Biochemist: The target is a histidine kinase from Actinomycetaceae, possibly a single domain of it: MSDAPAILPVDLDRIERALRDVGTHPRPSASNPTQLQVRLGSDLFFVSLSEGDDPWLTVSAARLITRLFSRQAGTLIERANQWNAQRVTPTAFVQTDAQDRSFVFTRLRVSTAHGLSDAQLRTNVNVGLKGGRQALDFIDGVSQPPATTAPTSQRAESDDVS

The starting binder is a nanobody, numbered sequentially along its chain: QVQLQESGGGLVQAGGSLRLSCAASERLDSLSLMGWFRQAPGREREFLAQIVWWNDATYYAESVKDRTTISRDNAKNTVYLEMNNLNADDTGIYFCAAVRFDVDDYGVDYRYWGQGTQVTVSS

Where does it sit?

Structural biologist: Against the target's beta strands, where F46, F93, F103 and F105 form an aromatic patch bordered by polar and charged residues. All structures and outcomes here are computed rather than measured. Each round is compared with the best design so far, the reference.

Biochemist: First, CDR3 takes Y to R at position 106 and Y to N at position 110. Y106 lies against target F46, F93 and F105 and hydrogen-bonds to S60; Y110 grazes target R101. Do you estimate that binding is improved, impaired or maintained?

Structural biologist: Likely impaired, severely. No reliable pose emerges. Placing a charge among aromatic rings is a plausible cause, though the swaps aren't separated.

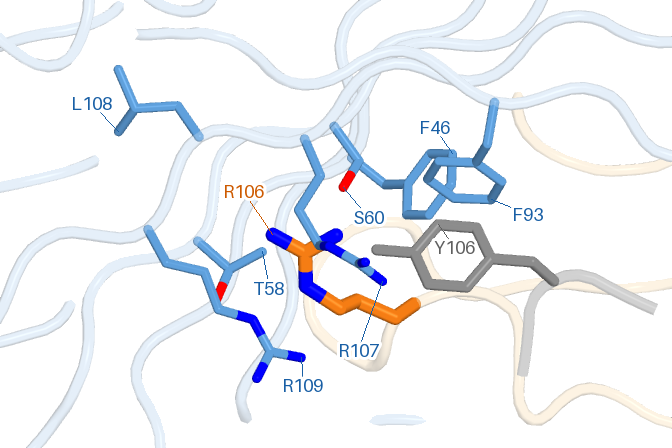
Y to R at position 106, overlaid on the reference near target F46, S60 and F93, with the old side chain gray, the new orange and target residues blue. Only one of the repeated predictions is pictured each time, with dashes for its possible hydrogen bonds; only those that persist from model to model count as bonds in the text.

Biochemist: Next come L to F at position 33 in CDR1, V to I at position 103 in CDR3, and Y to W at position 106. L33 touches target F103, V103 meets target F46, S48 and T58, and Y106 covers the patch. Tighter, looser or the same?

Structural biologist: Predicted to be far looser, with no dependable pose. All three side chains grow, so crowding somewhere is possible.

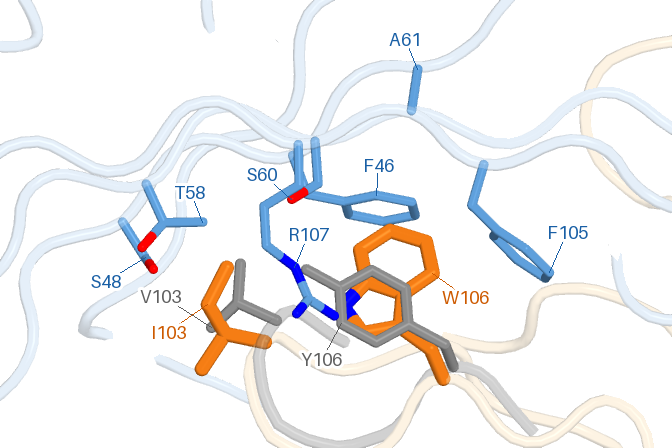
Y to W at position 106 and V to I at position 103, beside target F46, S48 and S60.

Biochemist: Take L to V at position 33, against target F103, with W to K at position 53, a CDR2 residue that brushes target R39. Does that sacrifice binding strength?

Structural biologist: Yes, a large loss is predicted, and the binder's placement becomes uncertain. Valine may fall short of target F103, or lysine may repel target R39.

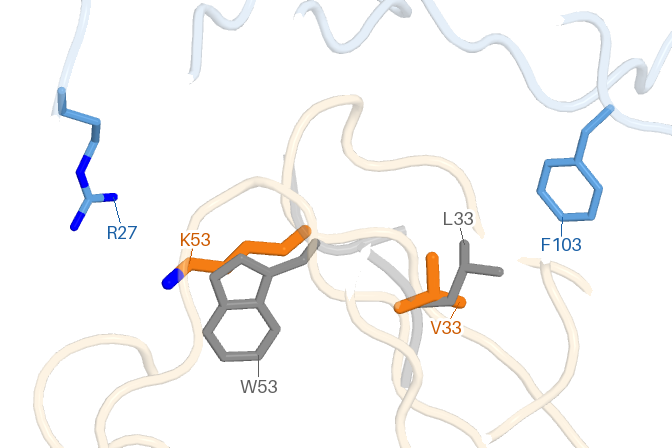
L to V at position 33 and W to K at position 53, overlaid on the reference with target R27 and F103.

Biochemist: Now W to N at position 54, Y to W at position 106, and V to W at position 108. W54 contacts target R39 and S42 through L44, Y106 the patch, and V108 target Q95, D97, F103 and F105. Does this strengthen binding?

Structural biologist: No, computed binding is much weaker, without a trustworthy pose. Losing the ring at 54 or overfilling the space at 108 could each contribute.

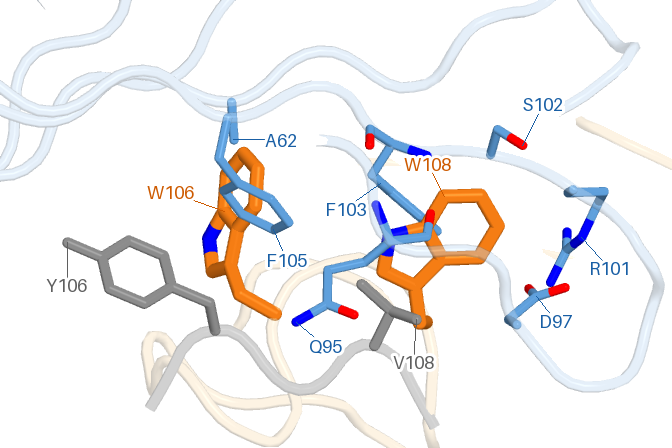
V to W at position 108 and Y to W at position 106, overlaid on the reference near target Q95, F103 and F105.

Biochemist: Consider L to K at position 33, G to S at position 107, and D to E at position 109. L33 touches target F103, G107 has no steady partner, and D109 hydrogen-bonds to target A98's backbone. These would impair recognition: true?

Structural biologist: Not true; predicted recognition improves, and this becomes the reference. K33 keeps target F103 and adds a salt bridge to D97. Binder Q50 switches its hydrogen bond from target R101 to D97, while binder V52 and W54 reach target F103. S107 and E109 behave like their predecessors. Lysine, with its greasy stem and charged tip, seems the likeliest contributor, but it isn't tested alone.

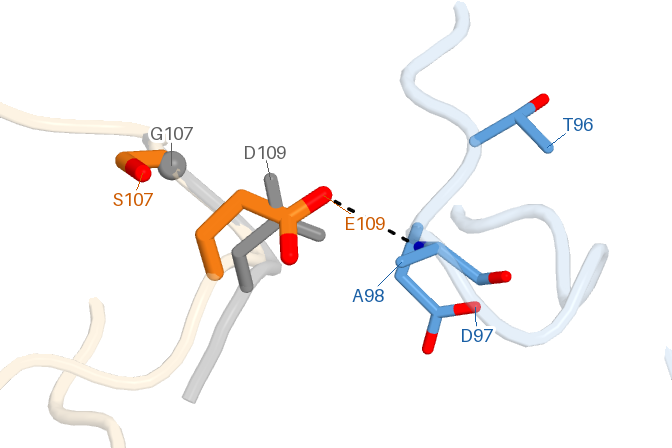
D to E at position 109 and G to S at position 107, near target T96, D97 and A98.

Biochemist: What about R to D at position 27, currently without a steady contact, and Y to F at position 110, which grazes target Q99? Is binding improved, impaired or maintained?

Structural biologist: Likely improved, and both swaps carry forward. D27 only skims target A30, and F110 still grazes target Q99, so contacts explain little. Binder R27 started near target R27, so reduced repulsion may help.

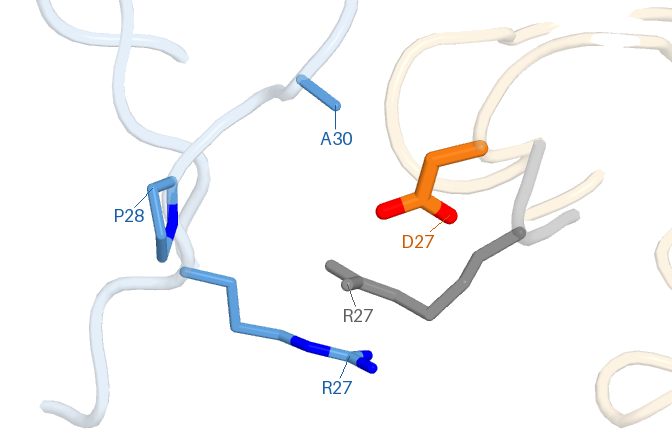
R to D at position 27, near target R27, P28 and A30.

Biochemist: Then Y to A at position 106, alone. The tyrosine contacts target F46, S60, F93, F105 and now R107. Your verdict?

Structural biologist: Much looser in the prediction, with no convincing pose. Alanine presumably leaves the aromatic patch uncovered.

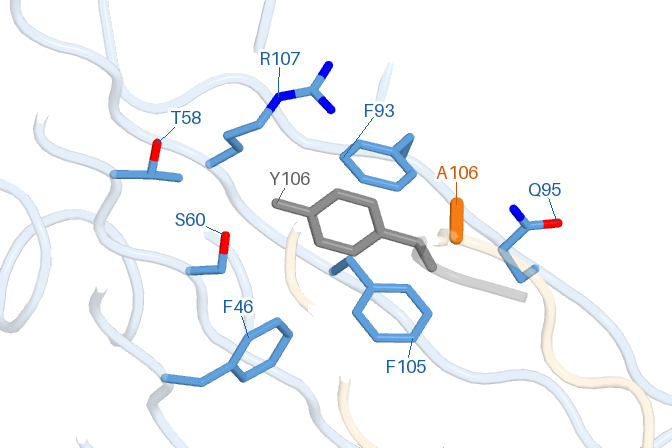
Y to A at position 106, overlaid on the reference among target F46, F93 and F105.

Biochemist: Does W to I at position 53, in slight contact with target R39, sacrifice strength?

Structural biologist: No, predicted strength improves, giving a new reference. I53 hardly touches the target either, but binder D29 gains packing and a backbone hydrogen bond with target R39. Binder Y106 gains a backbone hydrogen bond with target Q95, while binder D102 loses its bond to target N32. The smaller side chain may let neighboring loops settle.

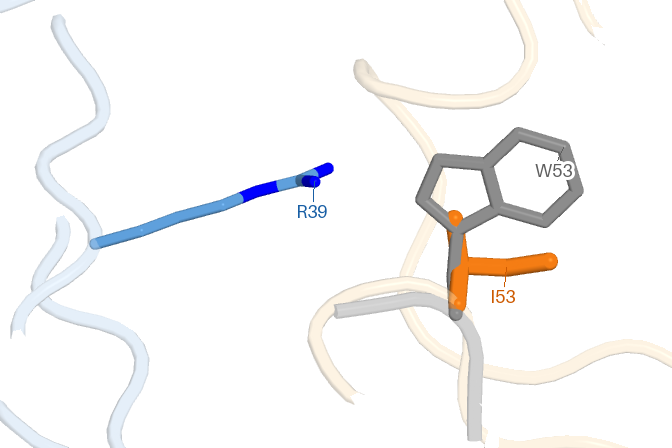
W to I at position 53, beside target R39.

Biochemist: Next are R to Y at position 100 and S to L at position 107. R100 hydrogen-bonds to target S31, and S107 brushes target Q95. Do they strengthen binding?

Structural biologist: No, modelled binding stays about the same, and the reference stands. Y100 bonds to target S31's backbone and rests against N32, while L107 has no steady partner. One loop contact seems to substitute for another.

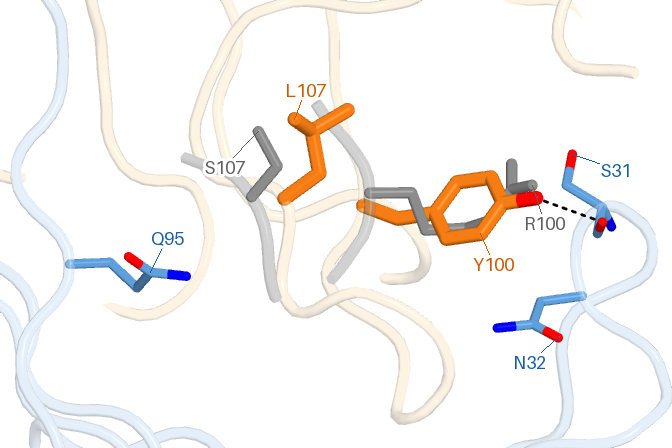
R to Y at position 100 and S to L at position 107, with target S31, N32 and Q95.

Biochemist: Take D to S at position 105, Y to F at position 106, and F to Y at position 110. D105 has no lasting contact, Y106 covers the patch and bonds to target S60 and Q95, and F110 grazes target Q99. Recognition would suffer: true?

Structural biologist: True, predicted recognition is impaired. F106 keeps target F93, F105 and R107 but loses F46, S60 and Q95. Binder D29 and W54 also lose packing against target R39. Contacts at 105 and 110 are unchanged, so reduced coverage by 106 is my suspicion.

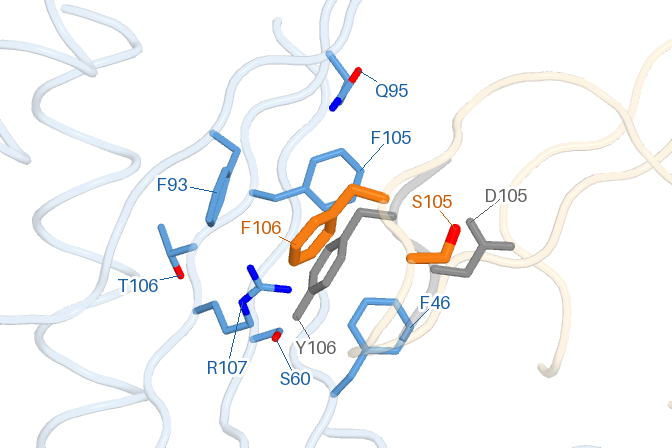
Y to F at position 106 and D to S at position 105, near target F46, S60 and F93.

Biochemist: Now V to L at position 103, against target F46, S48 and T58, with Y to R at position 106 on the patch. What is your estimate?

Structural biologist: Binding is likely impaired, greatly, and no pose is reliable. Both designs with arginine at 106 fare badly, suggesting it cannot replace the ring, though leucine may also interfere.

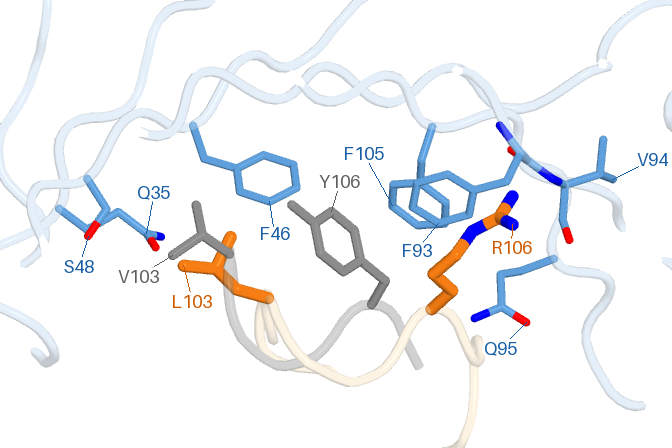
Y to R at position 106 and V to L at position 103, overlaid on the reference near target F46, S48 and F93.

Biochemist: CDR3 next takes F to T at position 101 and D to H at position 102. F101 nestles against target F46, A62, F103 and F105; D102 skims target N32, Q35 and F46. Tighter, looser or the same?

Structural biologist: Far looser by computation, with placement unresolved. Threonine probably cannot fill the phenylalanine's hydrophobic space; histidine's share is unknown.

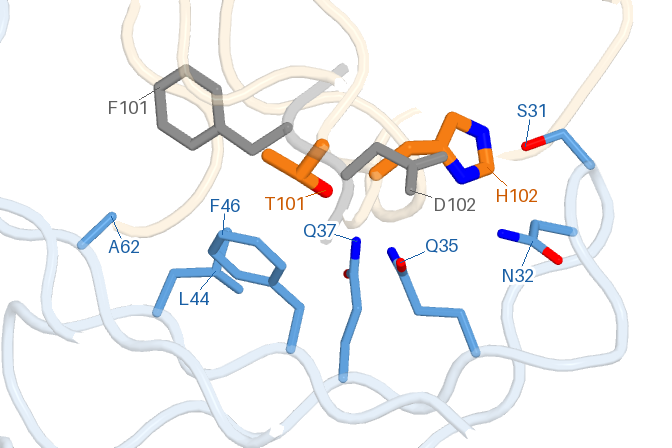
F to T at position 101 and D to H at position 102, overlaid on the reference near target N32, F46 and A62.

Biochemist: Consider E to F at position 26, F to R at position 101, and D to N at position 102. E26 hydrogen-bonds to target S31, F101 sits on the patch, and D102 brushes its edge. Is strength sacrificed?

Structural biologist: Yes, predicted strength falls sharply, with no credible pose. Burying arginine's charge at 101 may be costly, though the other swaps could contribute.

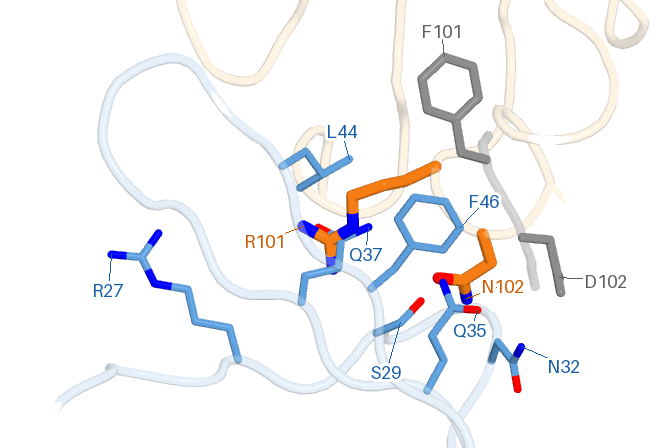
F to R at position 101 and D to N at position 102, overlaid on the reference near target Q35, Q37 and F46.

Biochemist: What about S to P at position 30 and Y to W at position 106? S30 has a backbone hydrogen bond with target Q37, and Y106 spans the patch and bonds to target S60. Does binding strengthen?

Structural biologist: No, it is expected to stay about the same, so the reference holds. P30 rests against target Q37 and L44. W106 covers target F46, F93, Q95 and F105 without the S60 bond, and CDR1 contacts rearrange. Broad aromatic coverage may matter more than that bond, and the earlier losses involving W106 may reflect its companion swaps or the older reference.

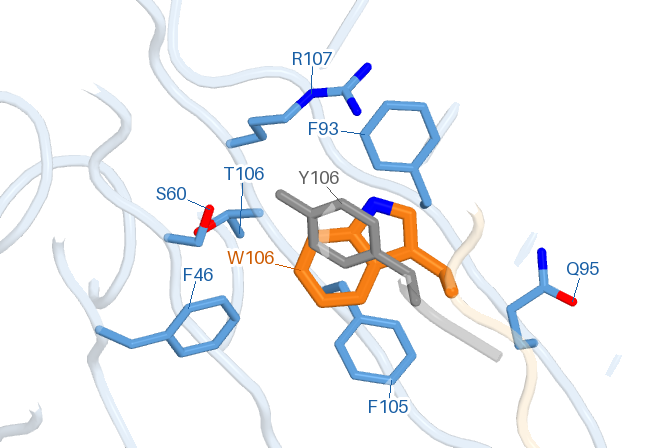
Y to W at position 106, among target F46, F93, Q95 and F105.

Biochemist: F to S at position 101, alone, changes the residue touching target F46, A62, F103 and F105. It would impair recognition: true?

Structural biologist: True, the predicted loss is large, and no dependable pose remains. This isolates position 101, where a small polar side chain apparently cannot replace the ring's packing.

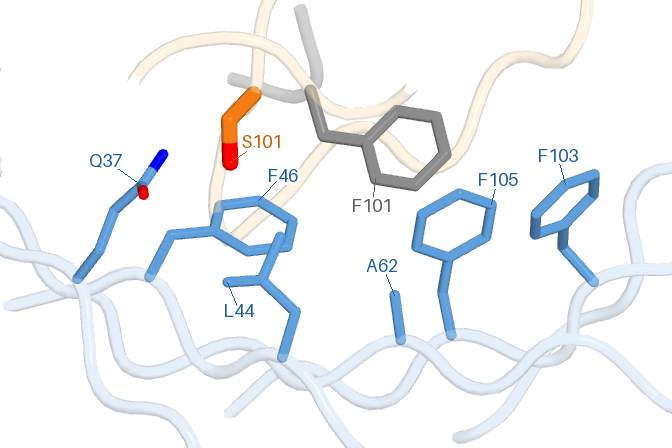
F to S at position 101, overlaid on the reference among target F46, A62, F103 and F105.

Biochemist: Take Y to R at position 59 in CDR2 and E to N at position 109. Y59 lies against target Q99 and R101, and E109 bonds to target A98's backbone. Is binding improved, impaired or maintained?

Structural biologist: Likely maintained, and neither swap is kept. N109 preserves that bond. R59 bonds to target Q99's backbone but sits near target R71 and R101, so repulsion may offset the gain.

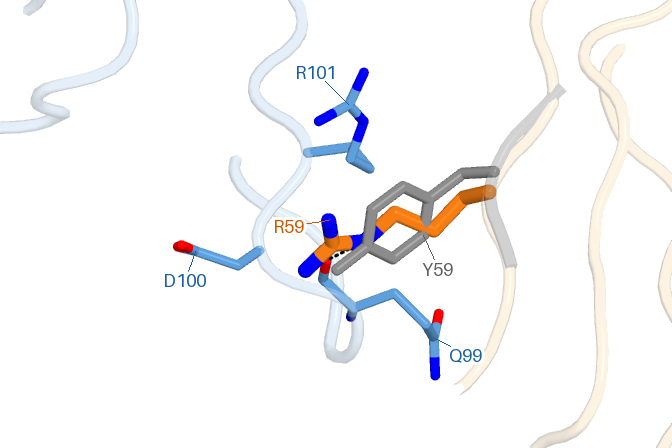
Y to R at position 59, beside target Q99, D100 and R101.

Biochemist: Which design comes out best?

Structural biologist: The reference from round eight, predicted to bind far better than the start: QVQLQESGGGLVQAGGSLRLSCAASEDLDSLSKMGWFRQAPGREREFLAQIVIWNDATYYAESVKDRTTISRDNAKNTVYLEMNNLNADDTGIYFCAAVRFDVDDYSVEFRYWGQGTQVTVSS

It carries D27, K33, I53, S107, E109 and F110.

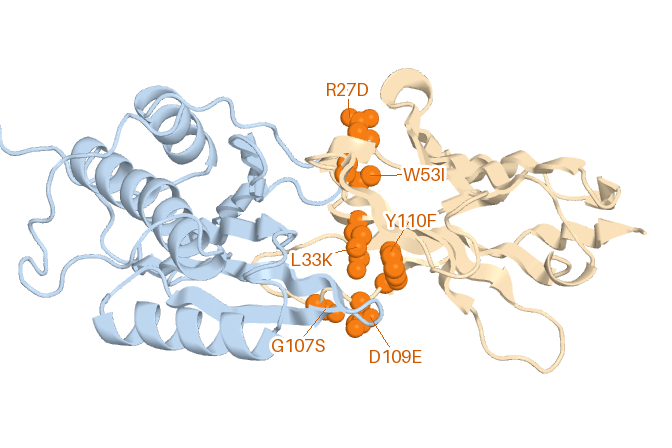
The final complex, with the target pale blue, the binder pale orange and side chains that differ from the start as orange spheres.

Biochemist: So what does this target want from a binder?

Structural biologist: The predictions favor two CDR3 aromatics on the target's phenylalanine patch: F101, and Y106 or, in one setting, W106. Binder V103, V108 and W54 pack around them and seem worth keeping, though none is changed alone. At the rim, the favored design has complementary charges, with binder K33 facing target D97 and binder D29 facing target R27 and R39. Isoleucine is preferred to tryptophan at 53. The predictions argue against small side chains at 101 or 106 and, less directly, against arginine at either, phenylalanine at 106, or extra bulk at 103 and 108.